# Editing a minibinder against a Nocardioides DICT sensory domain-containing protein

We start with a minibinder of 63 residues, folded into three helices and set against a DICT sensory domain-containing protein from Nocardioides.

Here is the target, possibly just one domain of that protein: MPDATPFESLSRHAAVRRSRKADLLSVSRSIELSFMGEGAATVYVCLQHVDFLTATTVRTYDRMARFGTRVHVYGVGVRSRTDLRDLFTLHDVSPRSPLAYEWNVLILGSRVTTALAAREEAPLPGTRGGDADRRFAFLTTTDPHDVRFAAAALSADAFVA

And here is the starting design: SEEDKKLFKELFEVYSKLFGLLNGDEKKPSPESFKEAFELFKEIFPTKEDIREELKKLKRILQ

This is the structural model for those sequences.
Amino acid sequence: MPDATPFESLSRHAAVRRSRKADLLSVSRSIELSFMGEGAATVYVCLQHVDFLTATTVRTYDRMARFGTRVHVYGVGVRSRTDLRDLFTLHDVSPRSPLAYEWNVLILGSRVTTALAAREEAPLPGTRGGDADRRFAFLTTTDPHDVRFAAAALSADAFVA
Amino acid sequence: SEEDKKLFKELFEVYSKLFGLLNGDEKKPSPESFKEAFELFKEIFPTKEDIREELKKLKRILQ
């Protein structure tokens, strides 16, 4: 049996909402920025594709790492960023994997757990969309057992290409 | 500038509020957390208009 992705696992336990990428980015920033000054944690980030490893995104997670947080990045082609090997643990994802369509941020802190899990939806017929108009089903949760369970599949390399 | 710092502080406070709602706890921002976020905000939001637009989005999300 293939392991469930974070979105598949967590969507059984949390209400799923929809948003455009632009709004989802703000939710993701809220989670990421709130952990900037926290102590050591482990963060699992699924960002679909290496193209989304922008300078700003790298800077965000690098600032978390300054406080001892370990950062794992999943996406299609992310290992091509050899300049980031000393900052993050990079995990290539097959473009055929359902994980390649997910935007997840899982934070495992000693006192706090938080997750954003999102899956990109197909565009509706007749929809014209740039990147900001891409649609996602998403959820957030702070349930420590659910977040740890979802992260376990990532940490076991279940989706590594 | 002082205007920019005020806007960034408001932005950080709204992000902290959203985070608290997600965690079920009220998490008070620390000066160290704001210091780190402030440097990143200057890169993400190069103009005051960018900051104001993000504040509008966050307030909508918080409804």

The binder's first helix lays Tyr15, Leu18 and Phe19 along the target stretch from Arg29 to Phe35, while Leu22 and Asn23 reach target Thr140 and Thr142. In the loop that follows, Lys27 pairs with target Glu38. The second helix brings Leu40, Phe41 and Ile44 against the target and forms salt bridges, Glu36 to target Arg63 and Glu43 to target Arg59. From the third helix, Glu54 and Arg60 pair with target Arg29 and Asp23, respectively.

Every structure and outcome we will see is computed, and none has been checked by experiment. Each variant is built on the best design so far, the incumbent, and compared with it.

## Y15F

Binder Tyr15, in the first helix, rests against target Arg29, Ser30 and Leu33. Phenylalanine keeps its ring and removes its hydroxyl.

This variant is predicted to bind far worse, and it cannot be placed reliably on the target. The hydroxyl may suit these partly polar surroundings, although no specific hydrogen bond accounts for so large a drop. Tyr15 stays.

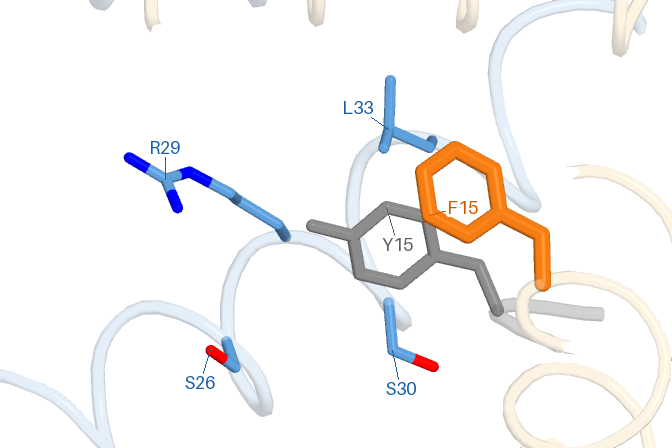
Y15F is laid onto the earlier design's pose near target Arg29, Ser30 and Leu33, with the old side chain gray, the new one orange and target residues blue. Each close-up shows one of several predicted models, with close polar atoms joined by dashes; the discussion ignores those that don't recur across predictions.

## L22I/R60M

Binder Leu22, in the first helix, touches target Thr140, and Arg60, in the third, forms a salt bridge with target Asp23.

The pair ranks lower and yields no trustworthy binding arrangement. Methionine cannot make the salt bridge, and isoleucine branches close to the backbone, which may fit poorly here. Either could be responsible, and neither is kept.

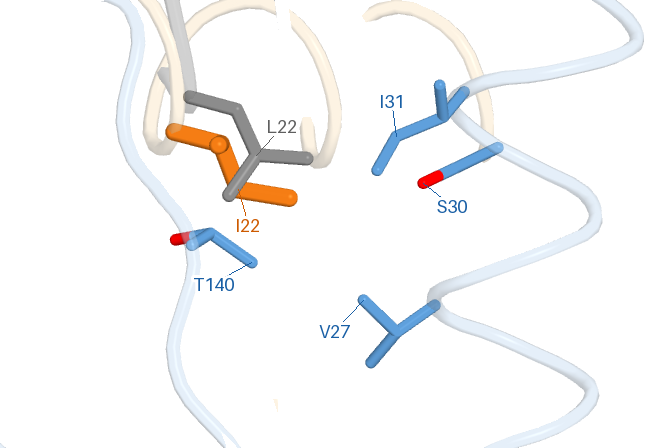
L22I is shown with target Val27, Ser30, Ile31 and Thr140.

## I61L

Near the end of the third helix, binder Ile61 leans on target Asp23. Leucine is the same size, with its branch one carbon farther out.

The variant is predicted to bind better and becomes the incumbent. Leu61 touches the same aspartate, so the contacts do not explain the gain. Leucine's greater preference for helices could contribute in this setting.

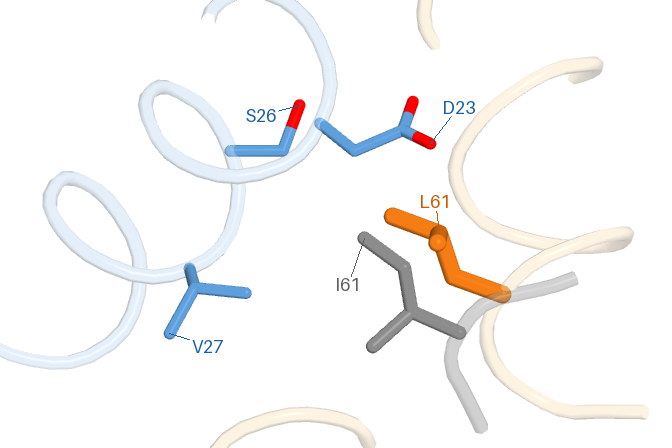
I61L is shown with target Asp23, Ser26 and Val27.

## L22F/I44W

Now two aliphatic side chains become aromatic. In the incumbent, binder Leu22 touches target Val27 and makes a backbone hydrogen bond to Thr140. Binder Ile44, in the second helix, meets target Thr56.

We get what is expected to be a stronger binder, and both edits are carried forward. Phe22 spreads across target Arg17, Val27, Phe138 and Thr140. Trp44 lies against target Arg29 and hydrogen-bonds to Thr60. Binder Phe12 and Phe45 also join the interface, although Leu40 leaves target Arg59. The larger rings probably cover surface that the smaller residues could not reach, but we cannot divide the credit between them.

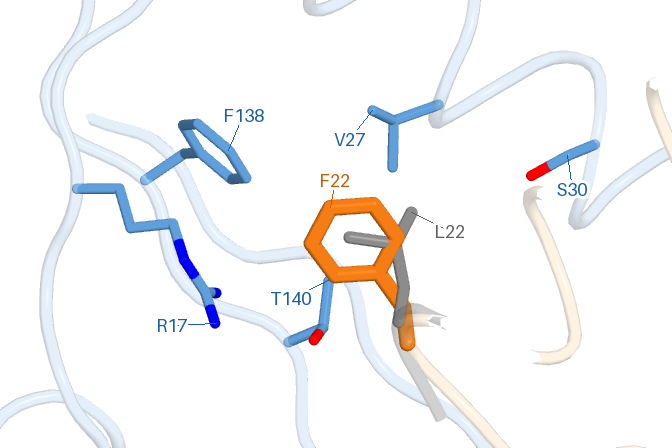
L22F is shown with target Arg17, Val27, Phe138 and Thr140.

## S33R/E36I/L40S

These edits all lie in the binder's second helix. Ser33 only grazes target Gly37. Glu36 touches target Met36 and Phe67 and pairs with Arg63, while Leu40 sits against target Met36 and Thr60.

The combination ranks far lower and is set aside. Arg33 finds a salt bridge with target Glu38, and Ser40 a hydrogen bond with Arg63. Ile36 retains the contacts with Met36 and Phe67, but it has no charge to offer Arg63. The new polar contacts seem a poor trade for that salt bridge and the leucine's packing.

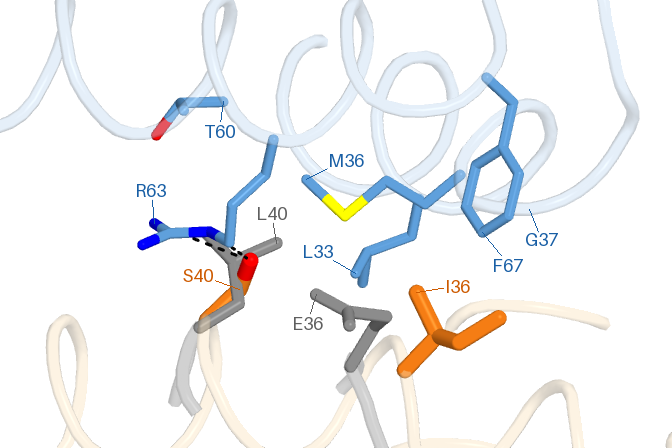
E36I and L40S are shown with target Met36, Thr60, Arg63 and Phe67.

## F19Q/E36N

Binder Phe19, in the first helix, covers target Ser30, Ile31, Ser34 and Phe35. The other edit again replaces Glu36, the partner of target Arg63.

Predicted binding is much weaker, so the incumbent stands. Gln19 keeps the serines but loses the hydrophobic Ile31 and Phe35. Asn36, shorter and neutral, touches only Phe67. Both lost burial and the lost charge pair could matter.

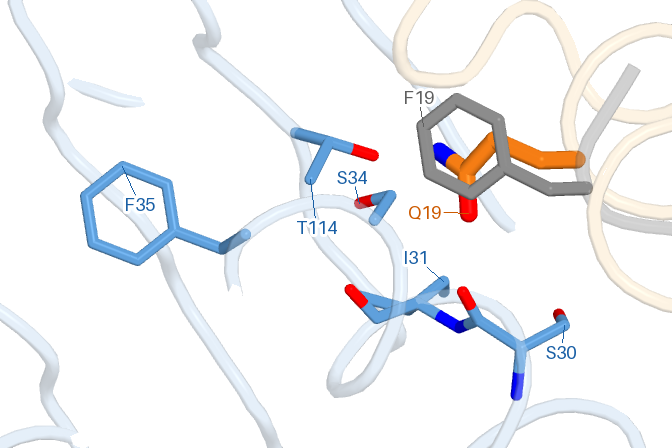
F19Q is shown with target Ser30, Ile31, Ser34 and Phe35.

## S16L

Binder Ser16 is in the first helix and has no lasting contact with the target.

With leucine here, the design is predicted to bind worse, and we keep the serine. Leu16 does not engage the target either. Elsewhere, binder Phe45 and Glu54 lose their interactions with target Arg29, so the added bulk may act indirectly by shifting the helices.

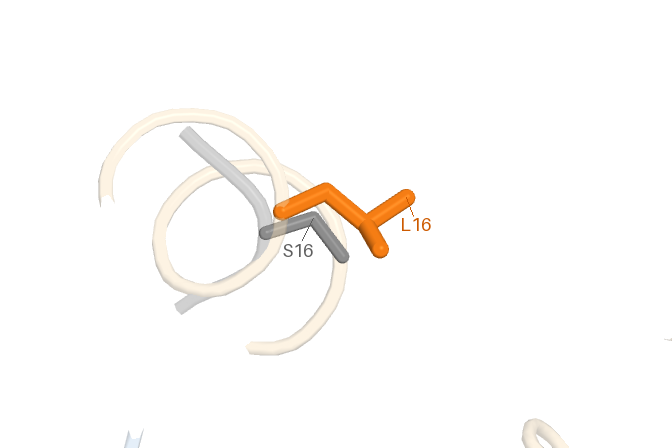
S16L is shown with no target residue close enough to be drawn.

## F22Y/S33E/E39L

Binder Phe22 occupies the patch formed by target Arg17, Val27, Phe138 and Thr140. In the second helix, Ser33 and Glu39 only brush target Gly37 and Arg63, respectively.

This one ranks lower and is dropped. Tyr22 keeps the ring's partners and makes a backbone hydrogen bond to Thr140, Glu33 stays peripheral, and Leu39 settles against Arg63. Binder Phe19 loses target Phe35, but the contacts offer no clear explanation. Removing a negative charge near Arg63, or adding one near target Glu38, might be the cost.

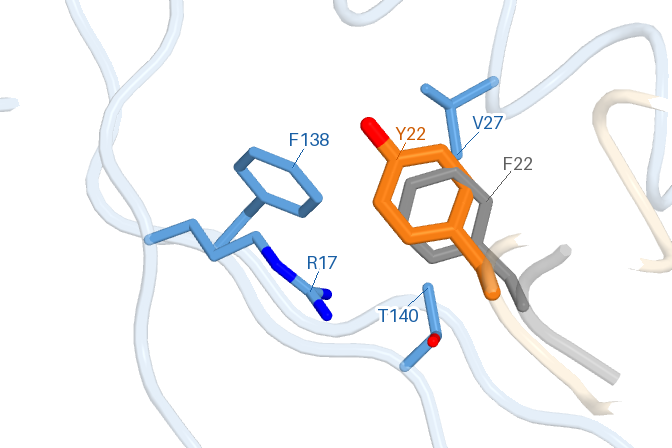
F22Y is shown with target Arg17, Val27, Phe138 and Thr140.

## S33R

Here arginine alone replaces binder Ser33, at the fringe of the interface beside target Gly37.

The result is expected to be a weaker binder, and Ser33 remains. Arg33 pairs with target Glu38 and hydrogen-bonds to the backbone of Ser34, Phe35 and Met36. Meanwhile, binder Glu36 loses its bridge to Arg63, and Leu18 and Phe19 give up some packing. The arginine apparently makes its contacts at the expense of others.

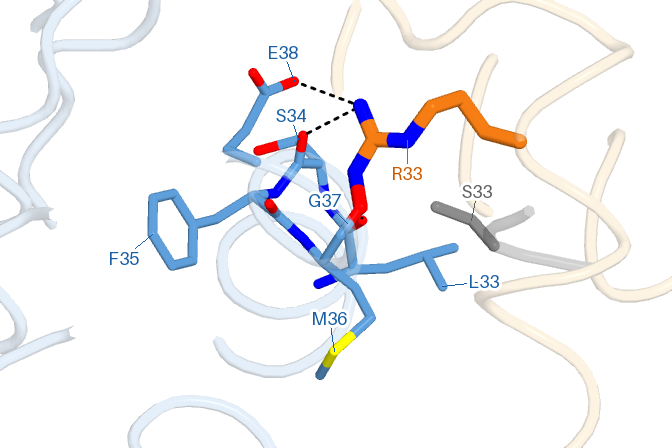
S33R is shown with target Ser34, Phe35, Met36 and Glu38.

## E54L

Binder Glu54, in the third helix, hydrogen-bonds to target Ser26 and forms a salt bridge with Arg29.

Leucine sends the design far down the ranking, with no dependable placement on the target. Its side chain can make neither interaction, which suggests that the carboxylate helps anchor this helix. We keep Glu54.

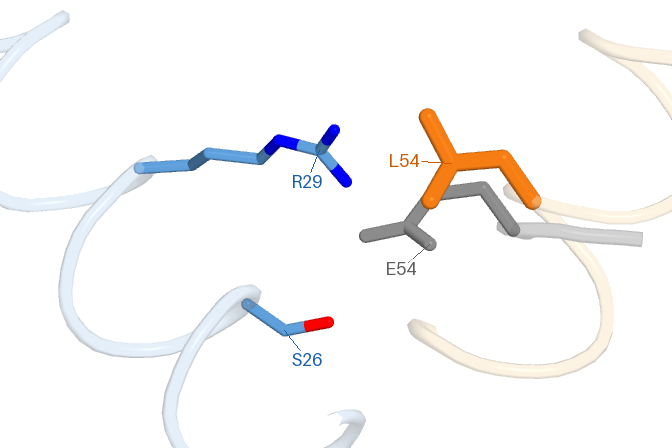
E54L is laid onto the earlier design's pose beside target Ser26 and Arg29.

## E36I

Now we look at binder Glu36 by itself, lying against target Met36 and Phe67 and paired with Arg63.

The isoleucine variant is predicted to bind far more weakly and is discarded. Ile36 still touches both hydrophobic residues, but the salt bridge is gone, as are the links from binder Phe45 and Glu54 to target Arg29. Glutamate probably suits this spot because its carbon chain can pack while its tip meets the arginine.

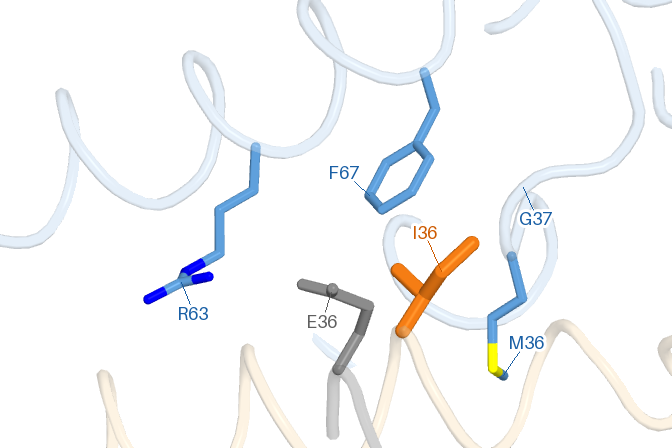
E36I is shown with target Met36, Arg63 and Phe67.

## F22I

We return to binder Phe22, whose ring spans target Arg17, Val27, Phe138 and Thr140.

Isoleucine ranks far lower, so the ring stays. Ile22 holds on to Thr140 alone, and binder Phe19 loses target Ser30. Hydrophobicity is evidently not enough here, and the patch seems to reward the reach of an aromatic side chain.

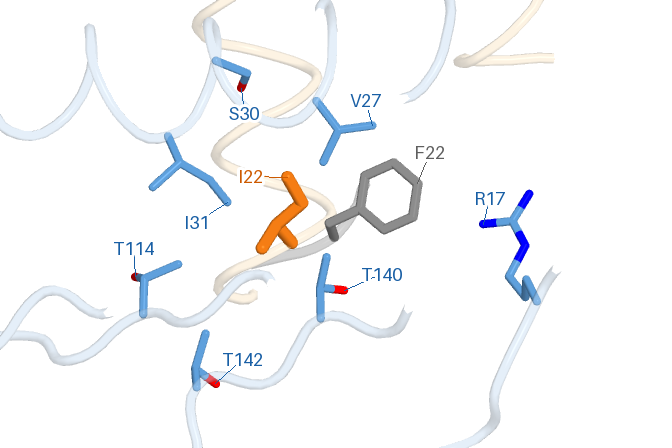
F22I is shown with target Arg17, Val27 and Thr140.

## N23H/P29Q/W44E

Binder Asn23 touches target Thr142, while Pro29, in the loop after the first helix, has no regular partner. Trp44 lies against target Arg29 and hydrogen-bonds to Thr60.

Together the edits are predicted to bind much worse, and none is retained. The complex is too uncertain for us to read new contacts. Losing the tryptophan's broad surface is a plausible cause, but the other edits could contribute too.

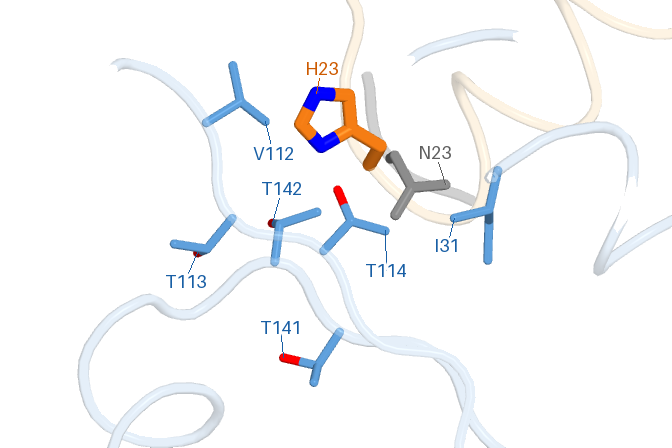
N23H is shown with target Ile31, Thr114, Thr141 and Thr142.

## K27I/P29A/L61I

In the incumbent, binder Lys27 only skims target Ser34 and Val112, and its loop neighbor Pro29 makes no persistent contact. Leu61, against target Asp23, goes back to isoleucine.

This variant is predicted to bind far more tightly and takes over as the incumbent. Ile27 nestles against target Leu33 and Ser34, Ala29 stays out of the interface, and Ile61 still touches Asp23. Elsewhere, binder Leu18 gains target Val27, Ser33 bonds to the backbone of target Met36, and Arg60 regains its bridge to Asp23, though Phe19 loses Phe35.

New hydrophobic packing and a more adaptable loop may explain the gain, but no edit is isolated. Since leucine did better at position 61 earlier, we cannot call the reversal helpful.

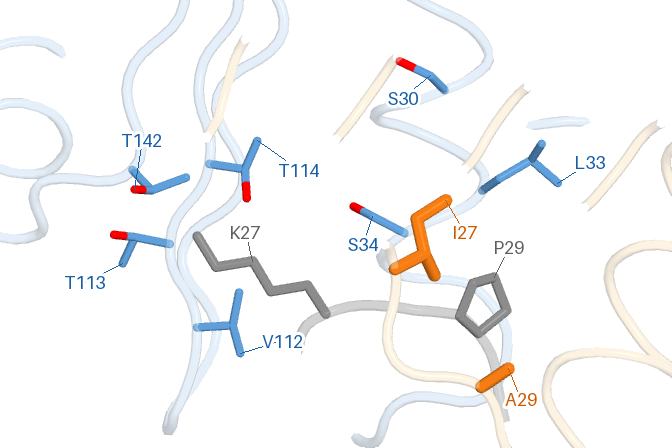
K27I and P29A are shown with target Leu33, Ser34 and Val112.

## S33R/E43D

Binder Ser33 now hydrogen-bonds to the backbone of target Met36. Farther along the second helix, Glu43 lies against target Arg59 and forms a salt bridge with it.

The ranking is essentially unchanged, and the incumbent stays. Arg33 bonds to the backbone of target Ser34 and Met36 and pairs with Glu38. Asp43 bridges both Arg59 and Arg63, while binder Glu36 loses Met36 and Arg63. The gains and losses seem to cancel, perhaps because Arg63 still has an acidic partner.

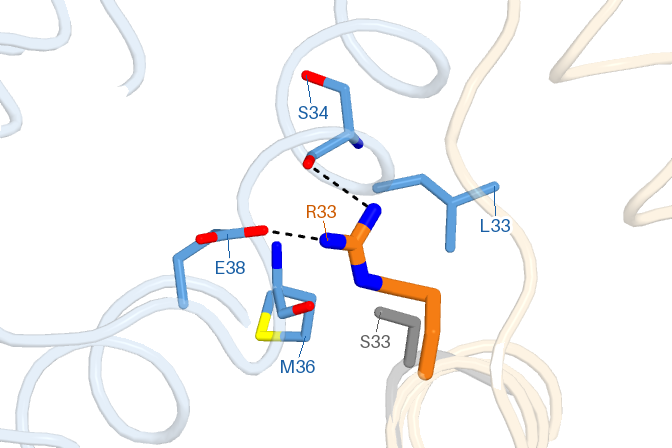
S33R is shown with target Ser34, Met36 and Glu38.

## L40S

Binder Leu40, in the second helix, rests against target Met36 and Thr60.

With serine, the design is expected to be a weaker binder, so we keep the leucine. Ser40 still touches Met36 and adds a hydrogen bond to Arg63, but it loses Thr60. Binder Glu54 also loses its bridge to target Arg29. The hydrogen bond probably cannot make up for the missing hydrophobic bulk.

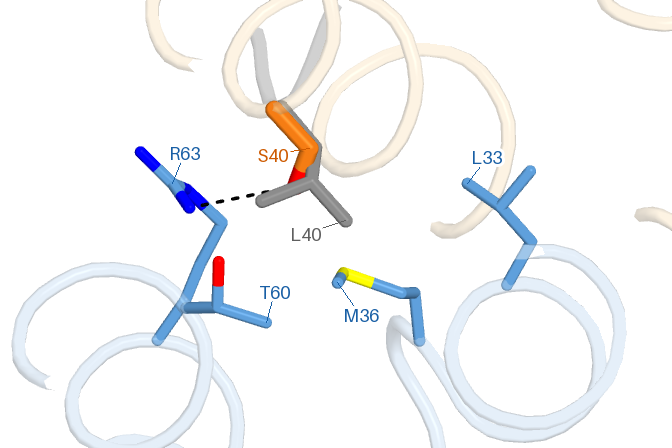
L40S is shown with target Leu33, Met36, Thr60 and Arg63.

## The final design

The best design overall is the incumbent that emerged from K27I/P29A/L61I: SEEDKKLFKELFEVYSKLFGLFNGDEIKASPESFKEAFELFKEWFPTKEDIREELKKLKRILQ

It differs from the start by L22F/K27I/P29A/I44W, with position 61 back at isoleucine. It is predicted to bind far better than the starting design, and its interface is modelled with confidence.

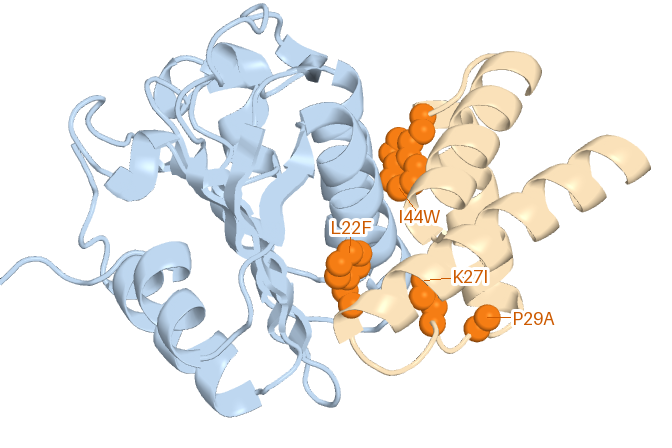
The whole final complex is shown with the target pale blue, the binder pale orange and the side chains that differ from the start as orange spheres.

## What this target wants

The predictions favor broad nonpolar coverage of the target helix from Val27 to Ser34 and the strands beside it. On the binder, that means tyrosine at 15, with its hydroxyl, and an aromatic ring at 22 reaching toward target Arg17 and Phe138. Leucine at 40 covers target Met36 and Thr60. Phe19, Ile27 and Trp44 also look well suited, although each was only changed alongside other residues.

Around this core, the predictions favor acidic side chains facing the target's arginines, above all binder Glu36 for Arg63 and Glu54 for Arg29 and Ser26. Binder Glu43 pairs with Arg59, where aspartate appears tolerable, and Arg60 complements target Asp23.

They argue against making positions 36 or 54 hydrophobic, putting isoleucine at 22, shrinking Leu40 to serine, or adding leucine at 16. Arginine at 33 brings no predicted benefit despite its extra bonds, so judge a new contact together with whatever it displaces.